The target was a helix-turn-helix protein from Paenibacillus algorifonticola.

Target sequence: MHYSLGKCRLKFHLSERGMTQAEFARRMGYDVRLVSFYATGDRTMPQDVMYSVSRFLGCTMEELYEWDIKRD

Starting antibody Fv, numbered sequentially along each chain: VH: QVQLQQSGAEVKKPGESLKISCEASGYSFRSLRIGWVRQMPGKGLEWMGIIYFSDSLTRYSPPFQGQVTITADRSITTAYLEWSSLKASDTAMYYCARYDVSLKYRGLDPWGQGTLVTVSS VL: DIQMTQSPDSLAVSLGERATINCESSQTLYNSDVNKNILAWYQQKPGQPPKLLISWASTRASGVPDRFSGSGSGTSFTLTISSLQAEDVAVYYCQQLRKFPRTFGQGTRLEIK

Every structure and every effect on binding described here was computed rather than measured.

The first mutant, heavy S54E/L57F with light R102K, ranked far lower than the starting design. Originally, heavy S54 hydrogen-bonded to the backbone of target F56, heavy L57 lay against target R17, and light R102 held target E16 through a salt bridge and a backbone hydrogen bond. Lysine keeps arginine's charge but offers fewer hydrogen-bonding options. The mutant could not be placed reliably on the target, so no single replacement could be blamed.

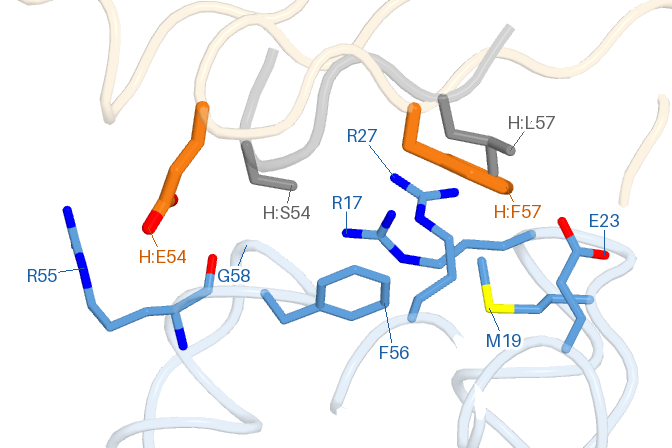
Heavy L57F and S54E near target R17, R55 and F56, with old side chains gray, new ones orange and target residues blue. Throughout, dashed lines are the polar contacts of just the one model drawn; only those that persist from model to model count as bonds in the text.

Heavy Y99L with light R102L was predicted to be very damaging. Heavy Y99 had rested against target E16, the glutamate that light R102 also engaged. No dependable binding mode emerged. Leucine can neither donate a side-chain hydrogen bond nor balance a charge, so the pair plausibly left this carboxylate in surroundings too greasy for it.

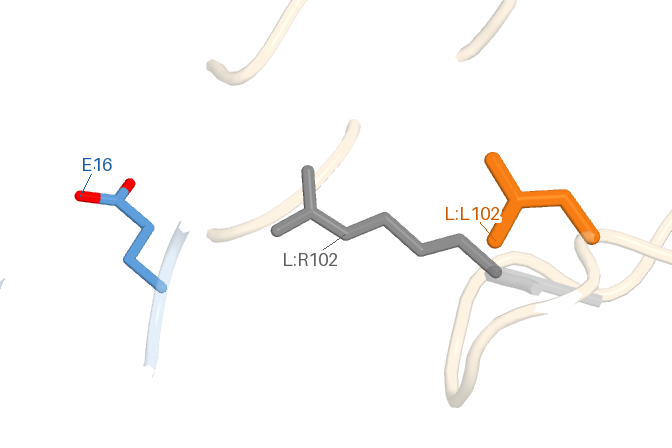
Light R102L beside target E16.

Heavy R33Y/S54F/R59L was expected to be a much weaker binder. Heavy R33 had formed a salt bridge with target E16 and a hydrogen bond to the target L57 backbone, while heavy R59 reached target E23 and the backbone of target R17 and G18. Together with the serine, much of the polar network was exchanged at once, which may explain why the mutant's position was uncertain.

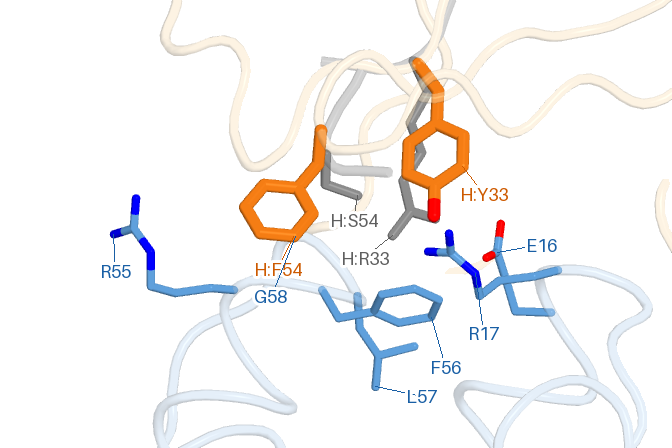
Heavy R33Y and S54F, overlaid on the earlier design's pose, near target E16, R17 and F56.

Heavy S54P/L57M with light V34L ranked lower. Proline lacks the hydrogen-bond donors that serine could offer the target F56 backbone. The other replacements altered hydrophobic contacts, with target R17 for heavy L57 and target F12 for light V34. Without a trustworthy model of the complex, their separate effects remained unknown.

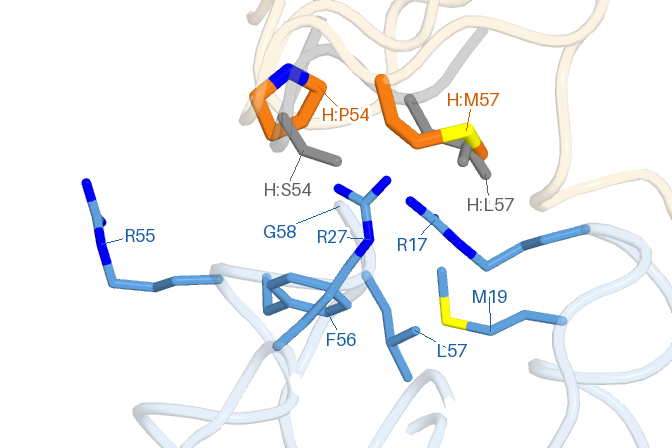
Heavy S54P and L57M, overlaid on the earlier design's pose, near target R17 and F56.

Heavy R106H, in CDR-H3, was predicted to boost binding. The arginine had made no lasting contact with the target, whereas the histidine hydrogen-bonded to target E16. A compact ring probably presented its donor at a better distance than the long, flexible arginine could, a reminder that opposite charge alone does not secure a contact. This mutant became the current lead.

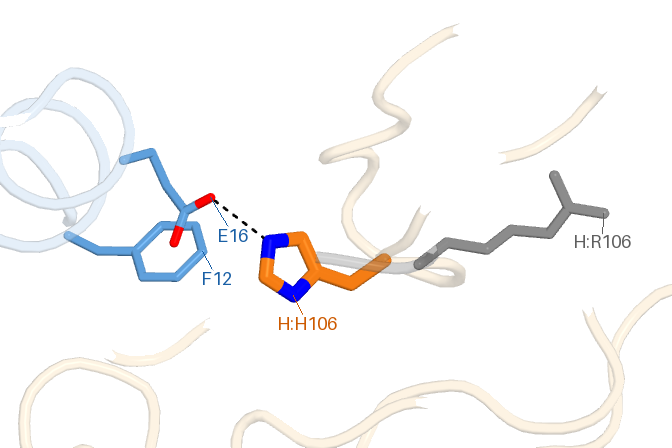
Heavy R106H with target F12 and E16.

Light R102Y, in CDR-L3, was predicted to diminish binding relative to the new lead. Tyrosine kept the hydrogen bond to the backbone of target E16 but could not keep the salt bridge. The glutamate also changed partners, losing hydrogen bonds from heavy Y99 and H106 while engaging heavy R33 and Y52. These new contacts apparently did not make up the loss.

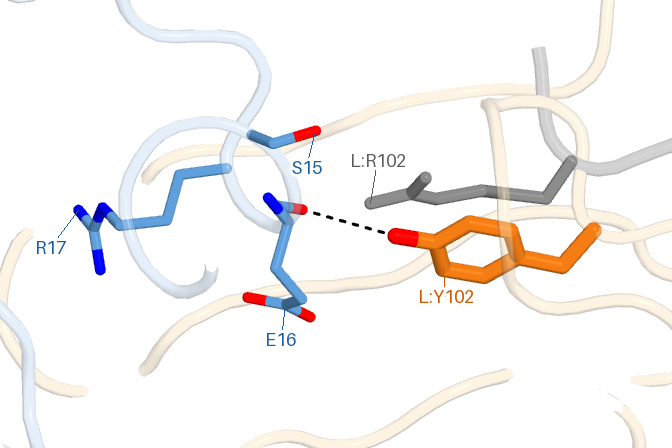
Light R102Y beside target S15, E16 and R17.

With heavy D55E/Y99Q, the design ranked far lower. In the current lead, heavy D55 of CDR-H2 formed salt bridges with target R17 and R27, and heavy Y99 both touched and hydrogen-bonded to target E16. Glutamate preserves the charge but extends it by one carbon, and glutamine gives up the aromatic ring. Either might have disturbed the fit, but the modelled complex was too uncertain to tell.

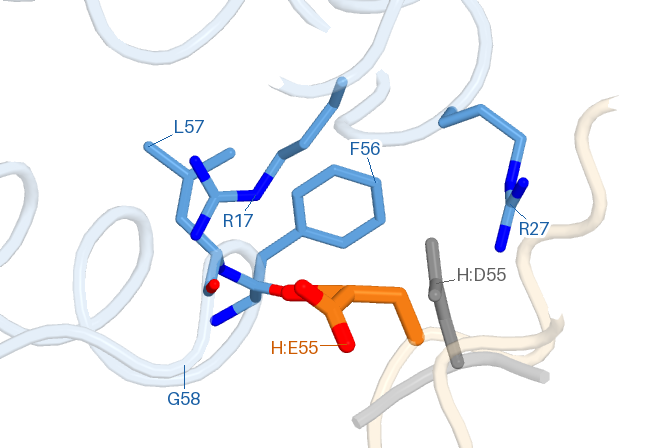
Heavy D55E near target R17, R27 and F56.

Combining heavy Y52R with light V34Y/F100I was predicted to be strongly damaging. Heavy Y52 had hydrogen-bonded to the target E16 backbone and leaned on target R17, so an arginine there risked charge repulsion. Light V34 had touched target F12, and light F100 had covered target E16, R17 and G18. No convincing placement was found, leaving repulsion as only one possible cause.

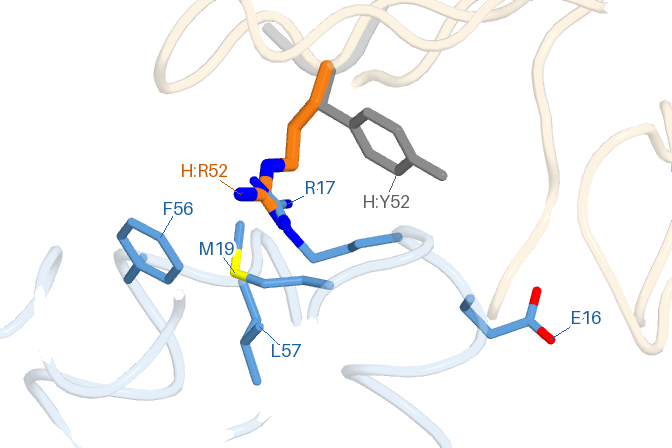
Heavy Y52R, overlaid on the earlier design's pose, near target E16 and R17.

Heavy Y99K/V101I with light N35D was expected to be a stronger binder. Heavy K99 formed a salt bridge with target E16 in place of the tyrosine's hydrogen bond and packing. Heavy V101 had touched that glutamate, but the isoleucine only grazed target G58, and light position 35 made no persistent contact in either form. Heavy R33 lost a hydrogen bond to the target G58 backbone and sat close to the like charge of target R17. The salt bridge was the likeliest source of the gain, although it was never tested alone. All three replacements were carried into the current lead.

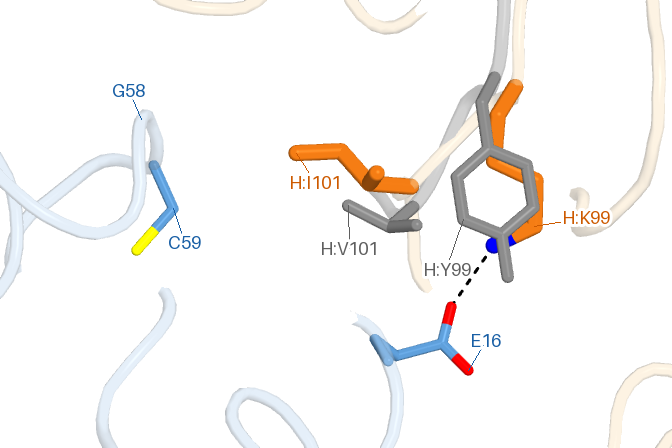
Heavy V101I and Y99K with target E16, G58 and C59.

Heavy H106N with light F100D/R102L ranked far lower. All three original residues had engaged target E16. The asparagine lost the histidine's hydrogen bond and merely brushed target F12, the leucine made no stable contact, and the aspartate replaced a broad aromatic surface with a negative charge at the glutamate's edge. Heavy R33 and Y52 picked up interactions with target E16, but these seemed a poor substitute.

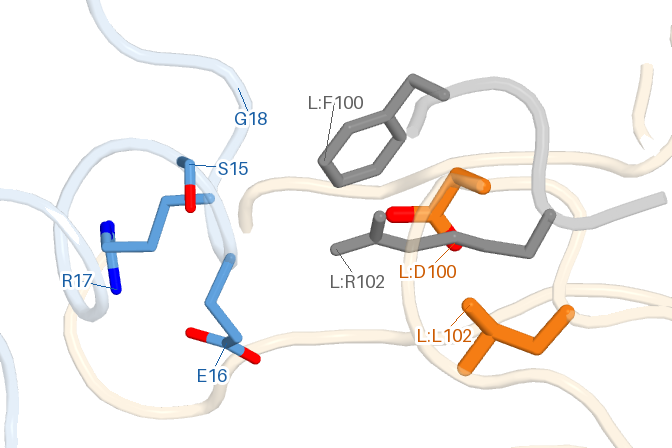
Light F100D and R102L near target S15, E16, R17 and G18.

On its own, light V34L in CDR-L1 was expected to give a weaker binder. Leucine lay against target F12 just as valine had. Contacts even appeared elsewhere, including a salt bridge from light D33 to target K11 and a hydrogen bond from light R102 to the target S15 backbone. The contacts therefore did not explain the decline.

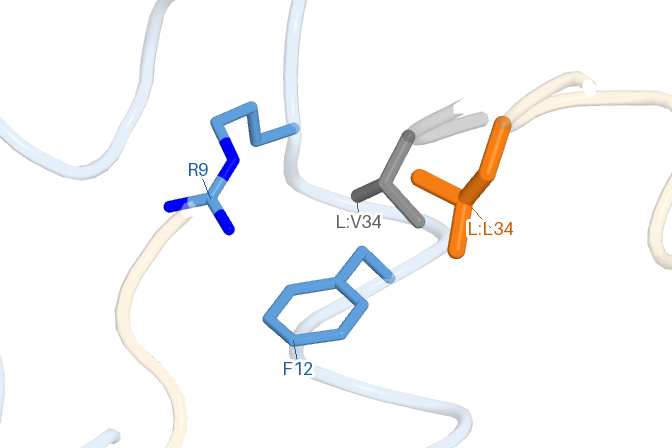
Light V34L with target R9 and F12.

Light F100Y was predicted to diminish binding. The ring still covered target E16, R17 and G18, and the tyrosine added a hydrogen bond to the target E16 backbone, while heavy R33 regained its bond to target G58. Nothing here accounted for the loss, though a hydroxyl must shed water to enter an interface, and a new hydrogen bond does not always repay that cost.

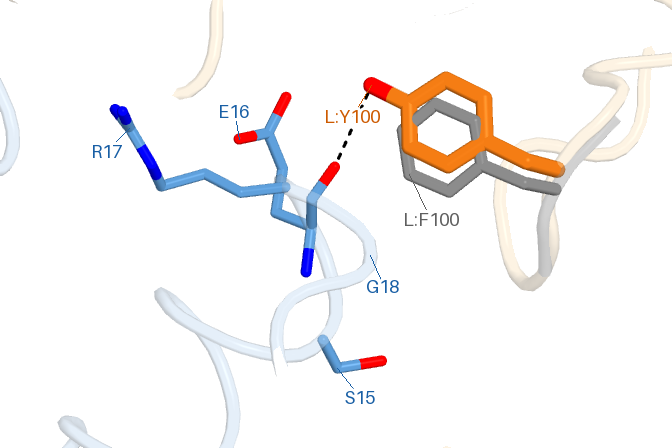
Light F100Y beside target S15, E16, R17 and G18.

Heavy R30Y/S31R, in CDR-H1, was predicted to be advantageous. Heavy R30 had pressed against target R55, putting like charges together. Tyrosine kept that contact without the repulsion and also lay against target G58. Next door, heavy S31 had only skimmed target G58, whereas the arginine reached target E63 and formed a salt bridge. In effect, a positive charge moved from a basic neighbour to an acidic one. Either replacement could have helped, and both entered the current lead.

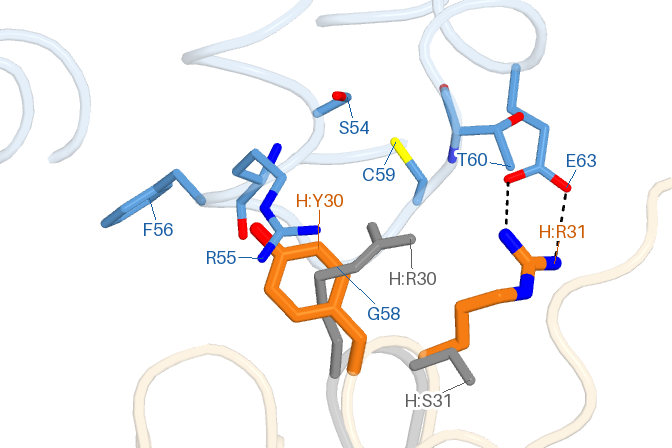
Heavy R30Y and S31R with target R55, G58, T60 and E63.

Heavy Y105L with light S32D/R102Y ranked lower. Heavy position 105 had no consistent target contact before or after, and light position 32 kept its hydrogen bond to target K7, made through its own backbone. The clearest changes surrounded target E16, which gained a salt bridge from heavy R33 but lost the one from light R102, along with the heavy H106 hydrogen bond and light F100 contact. Heavy R59 also released the target G18 backbone. Given its earlier result, light R102Y was the main suspect.

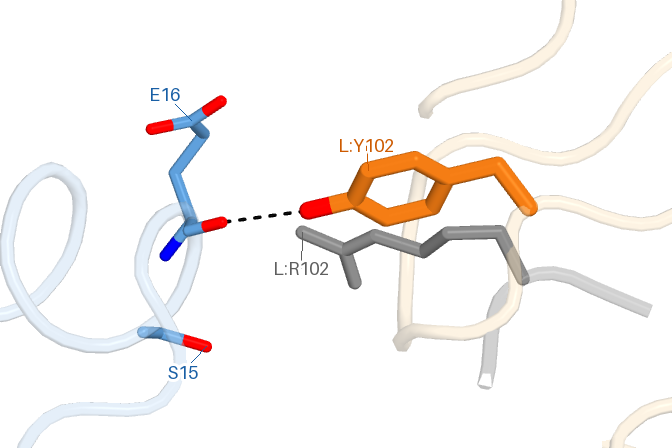
Light R102Y with target S15 and E16.

Heavy D55W/R59S/H106K was expected to be a far weaker binder. Tryptophan removed the charge that paired with target R17 and R27, serine was probably too short to reach the backbone of target R17 and G18, and lysine displaced the histidine that bonded to target E16. The mutant had no well-defined position on the target, so these explanations remained chemical inference.

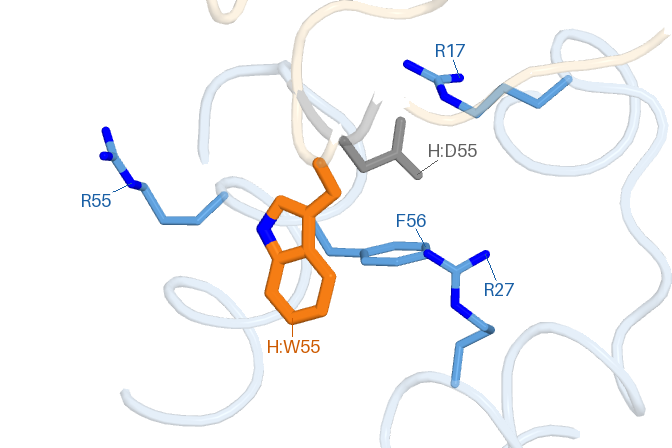
Heavy D55W near target R17, R27, R55 and F56.

Light F100L was predicted to be tolerated, ranking about level with the current lead. Leucine made only glancing contact with target E16, R17 and G18, where phenylalanine had lain firmly. Full aromatic coverage thus seemed dispensable, and the tyrosine result hinted that staying nonpolar mattered more. The current lead kept its phenylalanine.

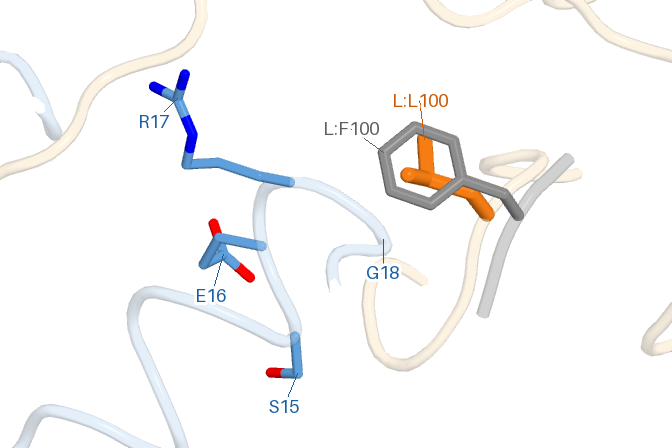
Light F100L beside target S15, E16, R17 and G18.

Light R102Y, now introduced alone into the current lead, was predicted to diminish binding sharply. Again the backbone hydrogen bond to target E16 survived and the salt bridge did not. Light F100 also lost its contact with target E16, R17 and G18, while heavy R31 met target T60 and light I38 met target F12. The arginine appeared both to pair with the glutamate and to help seat the neighbouring part of its own loop.

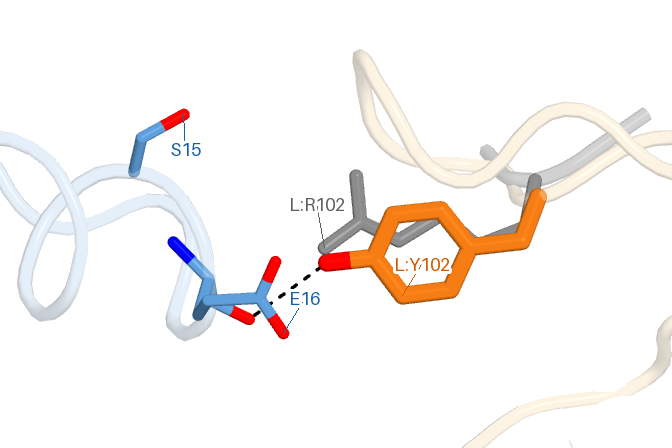
Light R102Y near target S15 and E16.

Heavy S54F ranked lower. The phenylalanine lay against target R55 and F56 but gave up the serine's hydrogen bond to the target F56 backbone. Heavy Y30 gained hydrogen bonds to the backbone of target S54 and C59, without rescuing the mutant. A small polar side chain seemed to suit this spot better than added hydrophobic surface, consistent with the earlier mutants that replaced this serine.

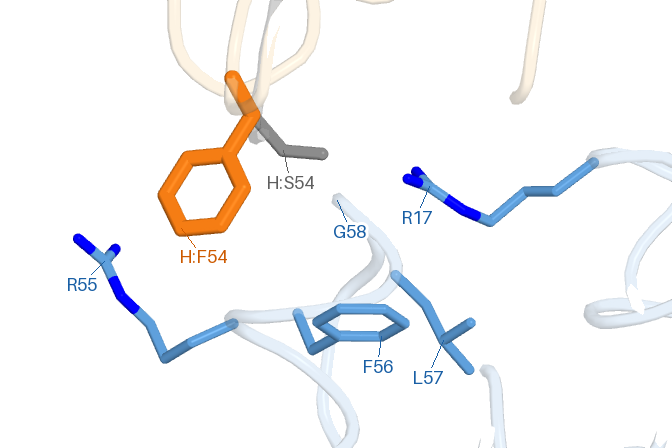
Heavy S54F with target R17, R55, F56 and G58.

The best design overall carried heavy R30Y/S31R/Y99K/V101I/R106H and light N35D. It ranked far higher than the starting design, and its interface was predicted with moderate confidence.

Final sequence: VH: QVQLQQSGAEVKKPGESLKISCEASGYSFYRLRIGWVRQMPGKGLEWMGIIYFSDSLTRYSPPFQGQVTITADRSITTAYLEWSSLKASDTAMYYCARKDISLKYHGLDPWGQGTLVTVSS VL: DIQMTQSPDSLAVSLGERATINCESSQTLYNSDVDKNILAWYQQKPGQPPKLLISWASTRASGVPDRFSGSGSGTSFTLTISSLQAEDVAVYYCQQLRKFPRTFGQGTRLEIK

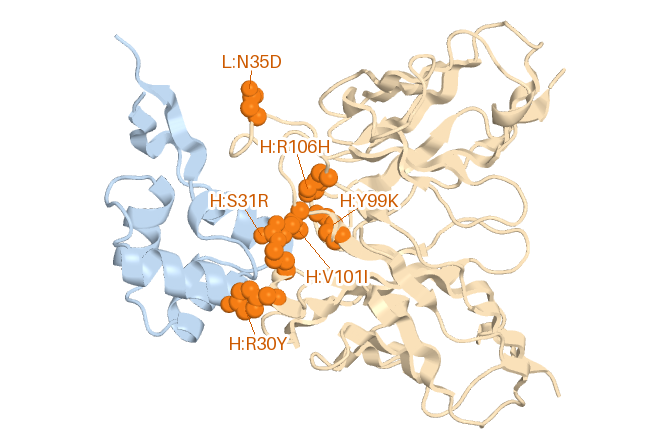
The final complex, with the target pale blue, the binder pale orange and side chains that differ from the start as orange spheres.

The predictions favored a binder built around target E16, supplying positive charges from light R102 and heavy K99 and a hydrogen bond from heavy H106. The histidine and arginine had the firmest support, because each was tested by a single replacement. Around target R17, the preferred arrangement was an acidic heavy D55 that also reached target R27, contact from heavy Y52 and L57, and backbone hydrogen bonds from heavy Y52 and R59, although these residues were only changed in combinations.

Toward the edges, the predictions favored a neutral aromatic at heavy 30 against target R55, an arginine at heavy 31 facing target E63, and a small donor at heavy 54 for the target F56 backbone. Light 100 accepted either phenylalanine or leucine, while valine was preferred to leucine at light 34, which joined light W56 against target F12. They argued against removing the charge at light 102, adding bulk at heavy 54, making light 100 more polar, or placing like charges face to face. Extra contacts alone were a poor guide, since several mutants gained them and still ranked lower.